# An antibody Fv against a nucleotidyltransferase domain from Algoriphagus

The binder covers a helix face, a neighbouring strand and nearby loops on a polymerase beta nucleotidyltransferase domain-containing protein from Algoriphagus. The surface mixes acidic side chains with a few hydrophobic and basic ones. Nothing here is measured in a lab: structures and outcomes alike are computed predictions.

Target sequence: MESIALNLDELAKLRKILSENGVSKAFLFGSVVTKNFDPDKSDLDILVDLEEKDPLKRGEKLLSIWDEIEFALGRRVDLVNLESLKNPILIEEIHKSKVLCYDREGEKMDV

Starting Fv: VH: QVQLQESGPGLVKPSETLSLTCTVSGYSGSSESEWNWIRQPFGKGLEWMGYISSSGSTNFNPSLKNRVTISRDTSKNQFSLKLSSVTAADTAVYYCARRLKDKPIHYWGQGTTVTVSS VL: DIQMTQSPSSLSASVGDRVTITCRASQDISNKLNWYQQKPGKAPKLLIYYANSLRSGVPSRFSGSGSGTDYTFTISSLQPEDIATYFCQQDYSDVLTFGGGTKLEIK

Modelled complex:
């Protein structure tokens, strides 16, 4: 939130889509968590951890989530599944910059 | 709004090398992508020519018989196509396109027409 | 290479008609089949992905079906703005291939 370039309405739309689609955690990374984000041109980079374990069904879910977020926010979205990360440069960049934007367990911590 | 834009000569002589550049905007470099060239002869179908990935790996359409080279200039956010030994059959609209890993191609440039003529 | 055989190559229909276009892959592509609409002078636009998933914002009159090697694209009630060329494309393989396209006209 503190270094995230999305406004509160956009974050609310994003979190609603993630919560409705079996995402356990999601992080923003890349330019959206920096001062370099161009709201008109920059990709929205999102890392998700999905509940679905079957690789084929998980692939279908990722496509659906990607499509919904792009439509709802009107932005180009680069949606990355945690289990599909193989590029060591990308993995390191994500670790350095990622900001938690959704956690299903956090929504259940009303105690 | 413009995400991918092709540039290069619109006219190329037979036997020479066709050279095009795609300028990319809004790409942060933080995700894995394939940077594609796709062409379409007038009134005909689309032909995938190849890609270069963000990590520098390439893959080319075997039907182009090793005439294709695709390269990146990351300092300029550009990637380029070279097609050698062109003939009239290489006259087409050329598109650059971005494919996110494991997703359909849906980010296309507006296309540039290249005519091969003596 | 996975060959994509699309038919018909051209089609003329009236407004309100049901339109069906077929695409056959030379091998099982596990529903990794996309449908694109291309209007004159424009880049292709993705309508359907993963064989039958309608991209958000695309009118519900468009649909896709099929599995394995045989896939179908349908416009349930043709509208004047649907004049375009339609392409199937597989992304099962690292070598992407397109169908030959179907030019759709209003008669």
């Amino acid at each position: 939130m503190e270094s995230i370039a999305l406004n509160l309405d956009e974050l609310a739309k994003l979190r609603k889509i993630l919560s409705e689609n079996g995402v356990s955690k999601a992080f923003l990374f890349g330019s959206v968590v920096t001062k370099n984000f161009d709201p008109d041109k920059s990709d929205l980079d999102i890392l998700v951890d999905l509940e679905e374990k079957d690789p084929l069904k998980r692939g279908e879910k990722l496509l659906s989530i990607w499509d919904e977020i792009e439509f709802a926010l009107g932005r180009r979205v680069d949606l990355v599944n945690l289990e599909s990360l193989k590029n060591p440069i990308l993995i390191e960049e994500i670790h350095k910059s990622k900001v938690l934007c959704y956690d299903r367990e956090g929504e259940k911590m009303d105690v | 709004q413009v995400q991918l834009q092709e540039s290069g000569p619109g006219l190329v002589k037979p036997s020479e090398t066709l050279s095009l550049t795609c300028t990319v905007s809004g790409y942060s470099g933080s995700s894995e992508s394939e940077w594609n060239w796709i062409r379409q002869p007038f009134g005909k179908g689309l032909e995938w020519m190849g890609y270069i990935s963000s990590s520098g790996s390439t893959n080319f359409n075997p039907s182009l018989k090793n005439r294709v080279t695709i390269s990146r200039d990351t300092s300029k956010n550009q990637f380029s196509l070279k097609l050698s030994s062109v003939t009239a059959a290489d006259t087409a609209v050329y598109y650059c396109a971005r494919r996110l890993k494991d997703k359909p191609i849906h980010y296309w440039g507006q296309g540039t027409t290249v005519t091969v003529s003596s | 290479d996975i060959q994509m055989t699309q038919s018909p190559s051209s089609l003329s229909a009236s407004v309100g008609d049901r339109v069906t276009i077929t695409c056959r892959a030379s091998q099982d592509i596990s529903n990794k089949l996309n449908w694109y609409q291309q209007k004159p002078g424009k880049a292709p636009k993705l309508l359907i992905y993963y064989a039958n998933s309608l991209r958000s914002g695309v009118p519900s009159r468009f649909s896709g079906s099929g599995s394995g090697t045989d896939y179908t694209f349908t416009i349930s009630s043709l509208q004047p703005e649907d004049i375009a060329t339609y392409f199937c494309q597989q992304d099962y393989s690292d070598v992407l291939t397109f169908g030959g396209g179907t030019k759709l006209e209003i008669k």

Binder residues carry HC (heavy chain) or LC (light chain), numbered sequentially along each chain; all other residues belong to the target. Each variant is built on and compared with the incumbent, the best design so far.

## The Arg76 loop and the adjoining surface

With HC Arg98→Asp, in CDR-H3, predicted engagement with the target intensifies greatly. The arginine forms salt bridges with Asp43 and Asp78 but sits close to the like charge of Arg76. The aspartate gives up both bridges and pairs with Arg76, which also gains contacts from HC Val2, HC Tyr27 and HC Ser33. Turning repulsion into attraction plausibly outweighs the losses, which include a few contacts elsewhere. This variant becomes the incumbent.

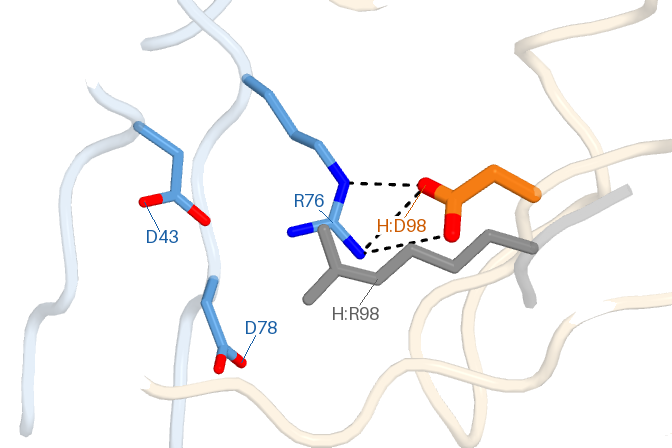
HC Arg98→Asp beside Asp43, Arg76 and Asp78, with the old side chain gray, the new one orange and target residues blue. In every panel, a dashed line is a polar contact in that particular model; a bond that most other predictions lack is treated as absent in the text.

With LC Ser56→His, in CDR-L2, the binder's modelled hold is essentially unchanged. Both residues hydrogen-bond to Asp67 through backbone and side chain, and both rest against Phe71. Histidine adds packing against Asp67 and Glu68 to no evident benefit, so the serine stays.

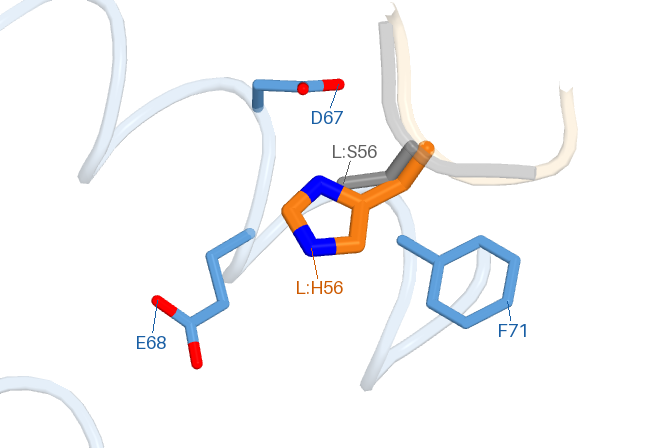
LC Ser56→His with Asp67, Glu68 and Phe71.

When HC Gly26→Glu in CDR-H1 is combined with HC Pro104→Trp in CDR-H3, computed affinity falls far below the incumbent's. The glycine only grazes Lys41, while the proline lies against Trp66. The variant cannot be placed reliably on the target, so its contacts are unknown. Either substitution could disturb its loop's shape, and neither is kept.

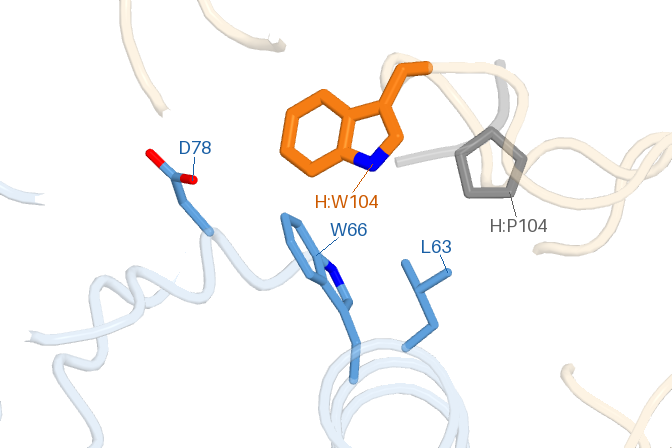
HC Pro104→Trp with Leu63, Trp66 and Asp78.

Pairing HC Glu32→Tyr in CDR-H1 with the framework substitution LC Tyr49→Gly makes predicted engagement fade. The new tyrosine extends a contact with Leu90 to Asp78 and Val80. The glycine, however, gives up packing against Leu63 and Asp67 and a hydrogen bond to Asp67, barely reaching Leu63. LC Arg55 also loses its salt bridge to Glu70. The losses along the helix may outweigh the gains, though the two effects cannot be separated.

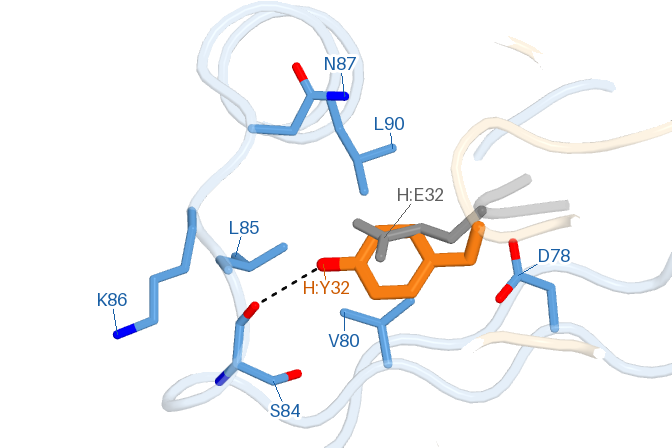
HC Glu32→Tyr with nearby residues including Asp78, Val80 and Leu90.

## CDR-H3 between strand and helix

In the HC Leu100→Arg variant, altered in CDR-H3, the expected hold is weaker. Leucine lies against Arg76 and Asp78. Arginine gains a salt bridge to Asp43 but loses the Asp78 contact and puts positive charge beside Arg76. As at HC position 98, reaching an aspartate seems not to pay for that repulsion.

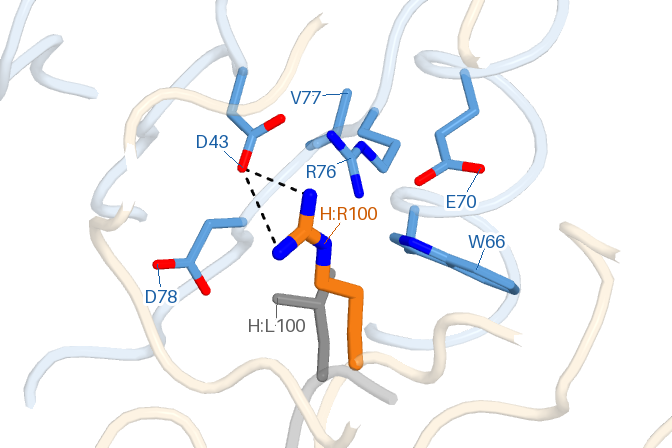
HC Leu100→Arg with Asp43, Arg76, Val77 and Asp78.

In silico, HC Leu100→Phe improves affinity over the incumbent. Phenylalanine keeps the leucine's contacts and adds Asp43 and Val77, while HC Tyr107 settles against Glu70. HC Val2 and HC Ser33 lose touch with Arg76. A flat, uncharged ring probably covers this patch more fully without repelling the arginine. The variant is the new incumbent, carrying HC Asp98 and HC Phe100.

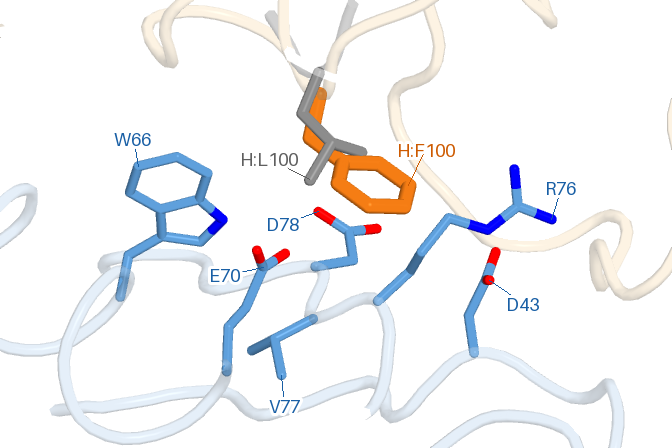
HC Leu100→Phe with Asp43, Arg76, Val77 and Asp78.

With the reversion HC Asp98→Arg, predicted engagement diminishes. The salt bridge to Arg76 is exchanged for one to Asp43, and HC Tyr107 no longer presses against Glu70. Aspartate is thus preferred whether HC position 100 holds leucine or phenylalanine, which suggests that Arg76 is the more valuable partner. The aspartate stays.

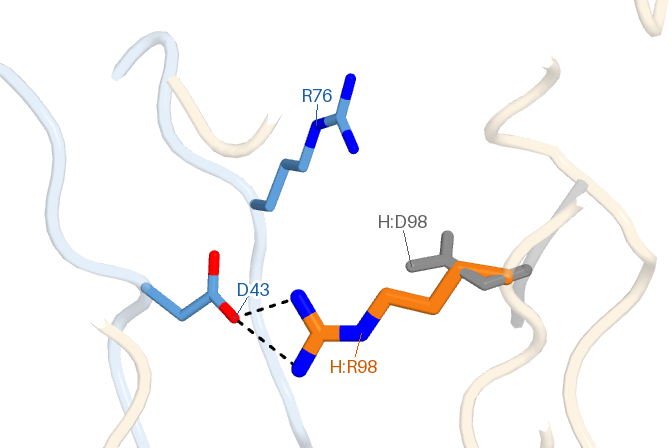
HC Asp98→Arg with Asp43 and Arg76.

In the HC Pro104→Leu variant, the modelled hold is much weaker. Leucine keeps the Trp66 contact and adds Leu63, but the binder shifts on the target. Despite some new contacts elsewhere, HC Phe100 loses Asp43 and Val77, and HC Tyr107 loses its packing against Glu70. Proline restricts the backbone, so it may hold CDR-H3 in a shape that seats these neighbours.

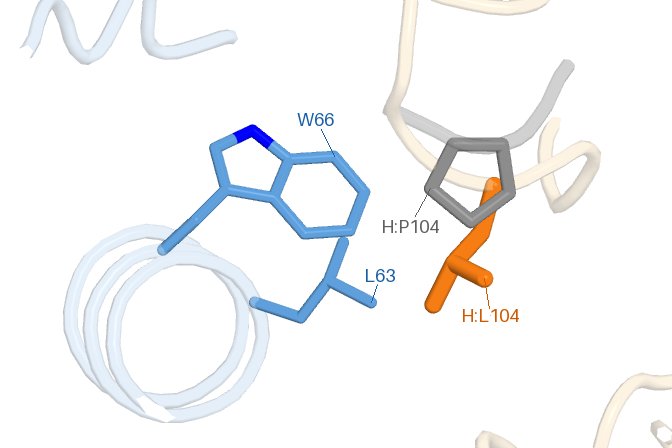
HC Pro104→Leu with Leu63 and Trp66.

## The Trp66 helix and the CDR-H1 edge

LC Ser56→His, now tried alongside HC Phe100, gives a computed affinity on par with the incumbent's. The hydrogen bonds to Asp67 and the Phe71 contact again survive, and the extra packing against Asp67 and Glu68 again makes no clear difference. Serine is retained.

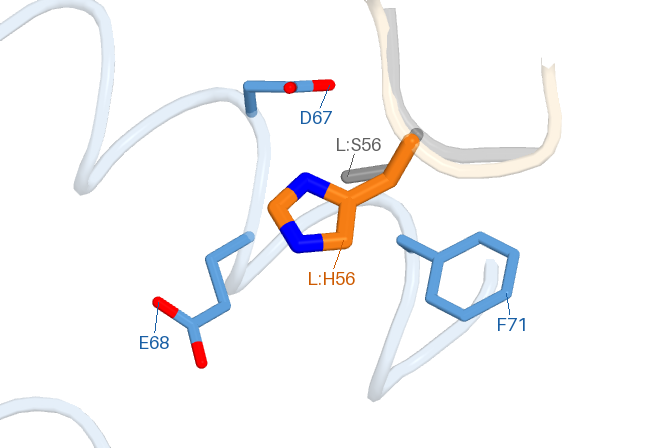
LC Ser56→His beside Asp67, Glu68 and Phe71.

With HC Pro104→Glu and HC His106→Lys together in CDR-H3, predicted engagement fades sharply. In the incumbent, the proline rests on Trp66 and the histidine lightly brushes Trp66 and Glu70. No dependable binding arrangement emerges for the variant. Losing the proline could be enough, given the leucine result, but the lysine's share is unknown.

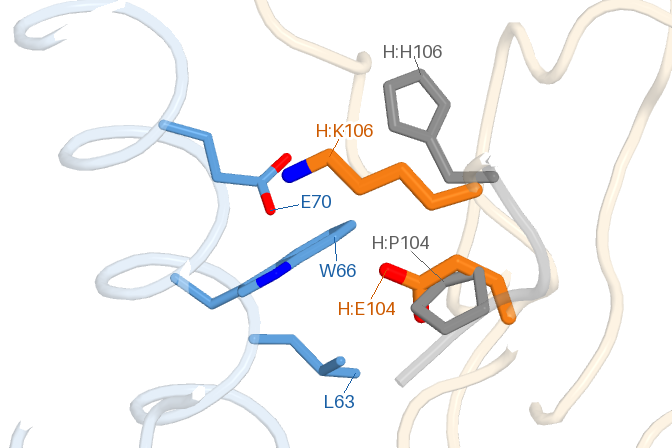
HC Pro104→Glu and HC His106→Lys with Leu63, Trp66 and Glu70, the variant laid onto the earlier design's pose.

In the HC Lys103→Val variant, also in CDR-H3, the expected hold is far weaker. Lysine lies along Trp66 and hydrogen-bonds to the backbone of Leu79, linking the target's helix and strand. With valine, the model finds no convincing placement for the binder. A short, branched side chain with no donor presumably cannot span that gap.

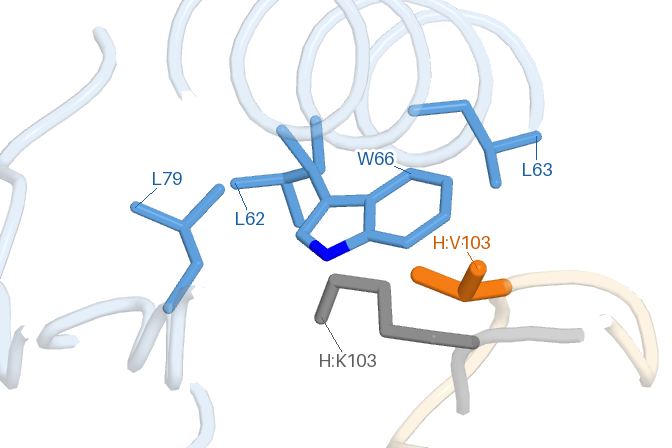
HC Lys103→Val with Leu62, Leu63, Trp66 and Leu79.

In silico, the CDR-H1 pair HC Ser28→Ala and HC Glu32→Lys lowers affinity steeply. The serine's hydrogen bond to Asp45 gives way to packing and a backbone hydrogen bond between the alanine and Lys41. The lysine trades the glutamate's Leu90 contact for salt bridges to Asp45 and Asp78. The binder shifts, separating HC Phe100 from Asp43 and LC Arg55 from Trp66. The new pairings may come at the expense of overall fit, but neither substitution can be singled out.

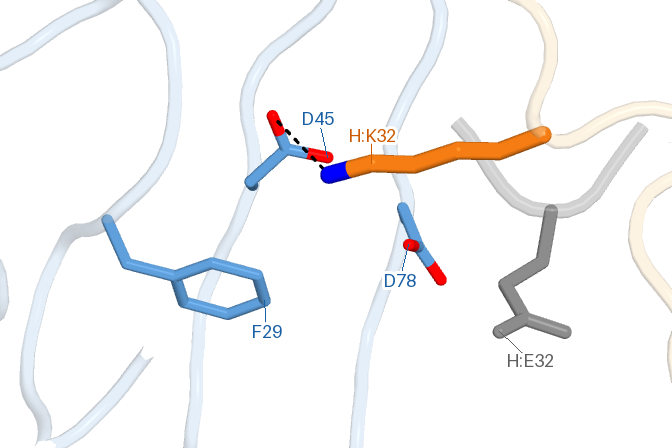
HC Glu32→Lys with Phe29, Asp45 and Asp78, the old binder laid onto the new pose.

With LC Tyr49→Phe, predicted engagement declines. The ring still lies against Leu63 and Asp67, but without the hydroxyl its hydrogen bond to Asp67 is gone. Packing also lapses between LC Arg55 and Asp67, and between HC Tyr107 and Glu70. The hydroxyl appears to help seat the binder on the helix, consistent with the earlier variant containing glycine here.

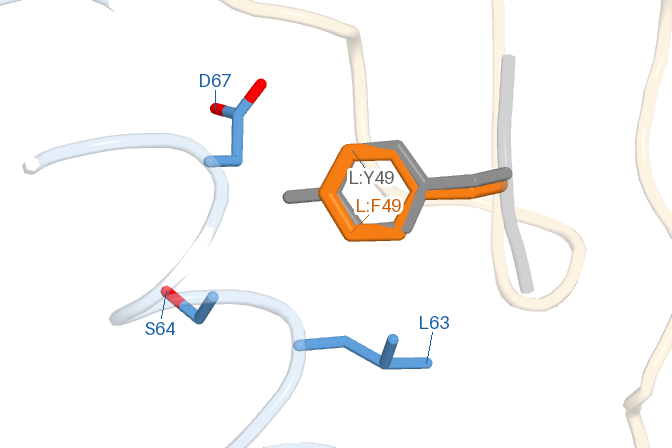
LC Tyr49→Phe with Leu63, Ser64 and Asp67.

In the HC Tyr27→Gln variant, altered in CDR-H1, the modelled hold is about the same. Tyrosine only skims Asp43 and Arg76, whereas glutamine hydrogen-bonds to both. Such bonds may merely replace ones made with water, and the incumbent stands.

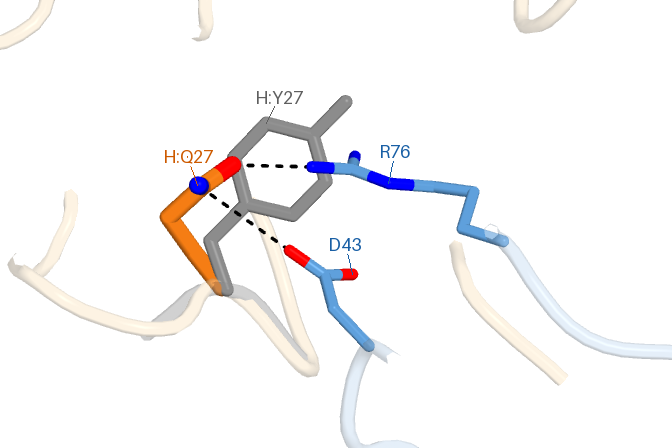
HC Tyr27→Gln with Asp43 and Arg76.

## Around Glu70 and Asp78

Combining HC Phe100→Trp with LC Arg55→Gly, in CDR-L2, drops computed affinity far below the incumbent's. The phenylalanine covers Asp43, Arg76, Val77 and Asp78, while the arginine lies against Trp66 and Asp67 and forms salt bridges to Asp67 and Glu70. The variant's position on the target is too uncertain to show contacts. Glycine cannot replace those bridges and tryptophan may be too bulky, so either could be responsible.

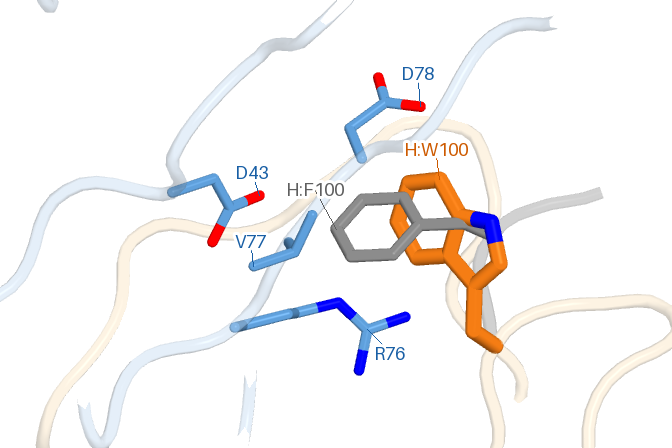
HC Phe100→Trp with Asp43, Arg76, Val77 and Asp78.

With HC Tyr107→Lys in CDR-H3 and LC Ser56→Ile, predicted engagement falls away markedly. The tyrosine hydrogen-bonds to Glu70 and packs against Glu70 and Arg76, whereas the lysine makes no lasting contact. Isoleucine keeps the backbone bond to Asp67 and touches Asp67, Glu68 and Phe71, but loses the side-chain hydrogen bond that serine and histidine both supply. Both losses may contribute.

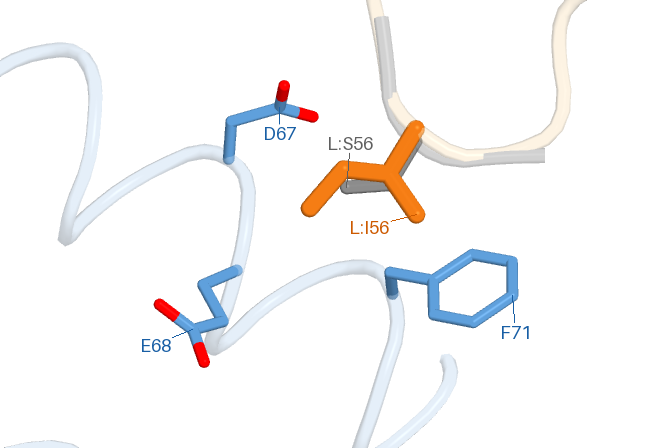
LC Ser56→Ile with Asp67, Glu68 and Phe71.

In the variant with HC Tyr27→Ala and HC Glu32→Thr, the expected hold is stronger. Alanine remains marginal, grazing Lys41 and Asp43, and HC Val2 regains contact with Arg76. Threonine gives up the glutamate's Leu90 contact to pack against Asp78 and hydrogen-bond to it through both backbone and side chain. A small neutral donor plausibly suits this acidic strand, though neither substitution is tested alone. Both enter the incumbent.

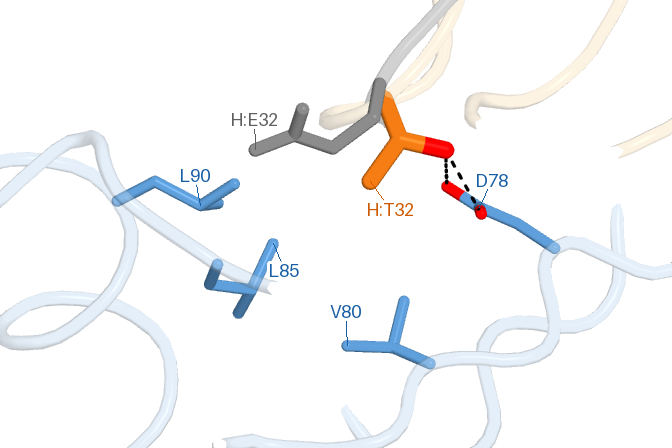
HC Glu32→Thr with Asp78, Val80, Leu85 and Leu90.

In silico, the reversion HC Phe100→Leu reduces affinity relative to the incumbent. Leucine retains Arg76 and Asp78 but loses Asp43 and Val77. New hydrogen bonds from HC Gln1 to the Gly74 backbone and from HC Ser33 to Arg76 apparently do not compensate. This supports the value of the ring's wider coverage, and phenylalanine stays.

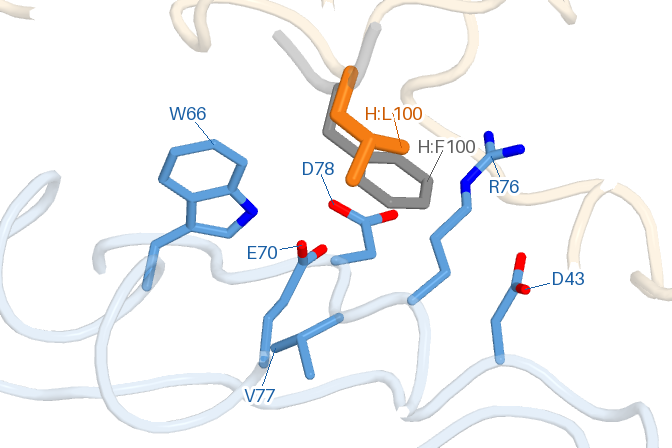
HC Phe100→Leu with Asp43, Arg76, Val77 and Asp78.

## The assembled interface

The best design overall carries HC Tyr27→Ala, HC Glu32→Thr, HC Arg98→Asp and HC Leu100→Phe, with the LC unchanged. It is predicted to bind far better than the starting Fv, although its modelled interface is only moderately confident.

Final Fv: VH: QVQLQESGPGLVKPSETLSLTCTVSGASGSSTSEWNWIRQPFGKGLEWMGYISSSGSTNFNPSLKNRVTISRDTSKNQFSLKLSSVTAADTAVYYCADRFKDKPIHYWGQGTTVTVSS VL: DIQMTQSPSSLSASVGDRVTITCRASQDISNKLNWYQQKPGKAPKLLIYYANSLRSGVPSRFSGSGSGTDYTFTISSLQPEDIATYFCQQDYSDVLTFGGGTKLEIK

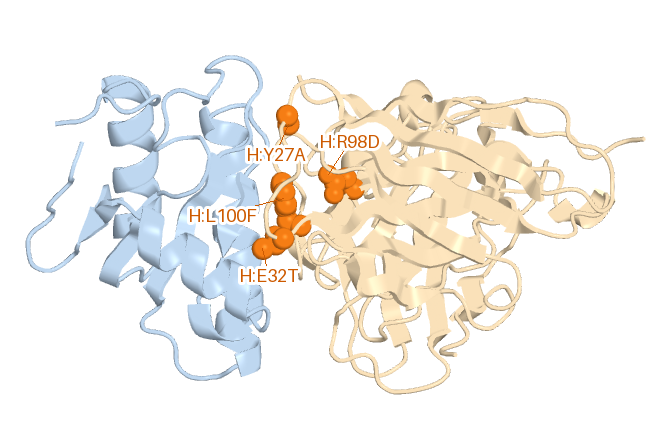
The whole final complex, with the target pale blue, the binder pale orange and side chains that differ from the start as orange spheres.

Around Arg76, the predictions favor an acidic side chain at HC position 98 and an uncharged phenyl ring at HC position 100. On the strand, they favor small hydrogen-bond donors facing Asp78, supplied by HC Ser30, HC Ser31 and HC Thr32, although the threonine's benefit is seen only together with HC Ala27.

At Trp66, they favor the long reach of HC Lys103 to the Leu79 backbone and the constrained ring of HC Pro104. Along the helix, they favor tyrosine at LC position 49, though its hydrogen bond to Asp67 is not evident in the final model. Serine and histidine serve about equally at LC position 56. LC Arg55 and HC Tyr107 look worth keeping for their contacts with the helix's acidic residues, but each is changed only in a pair.

The predictions argue against arginine at HC positions 98 and 100, against replacing HC Lys103 or HC Pro104, and against adding salt bridges or packing that unseat the rest of the interface.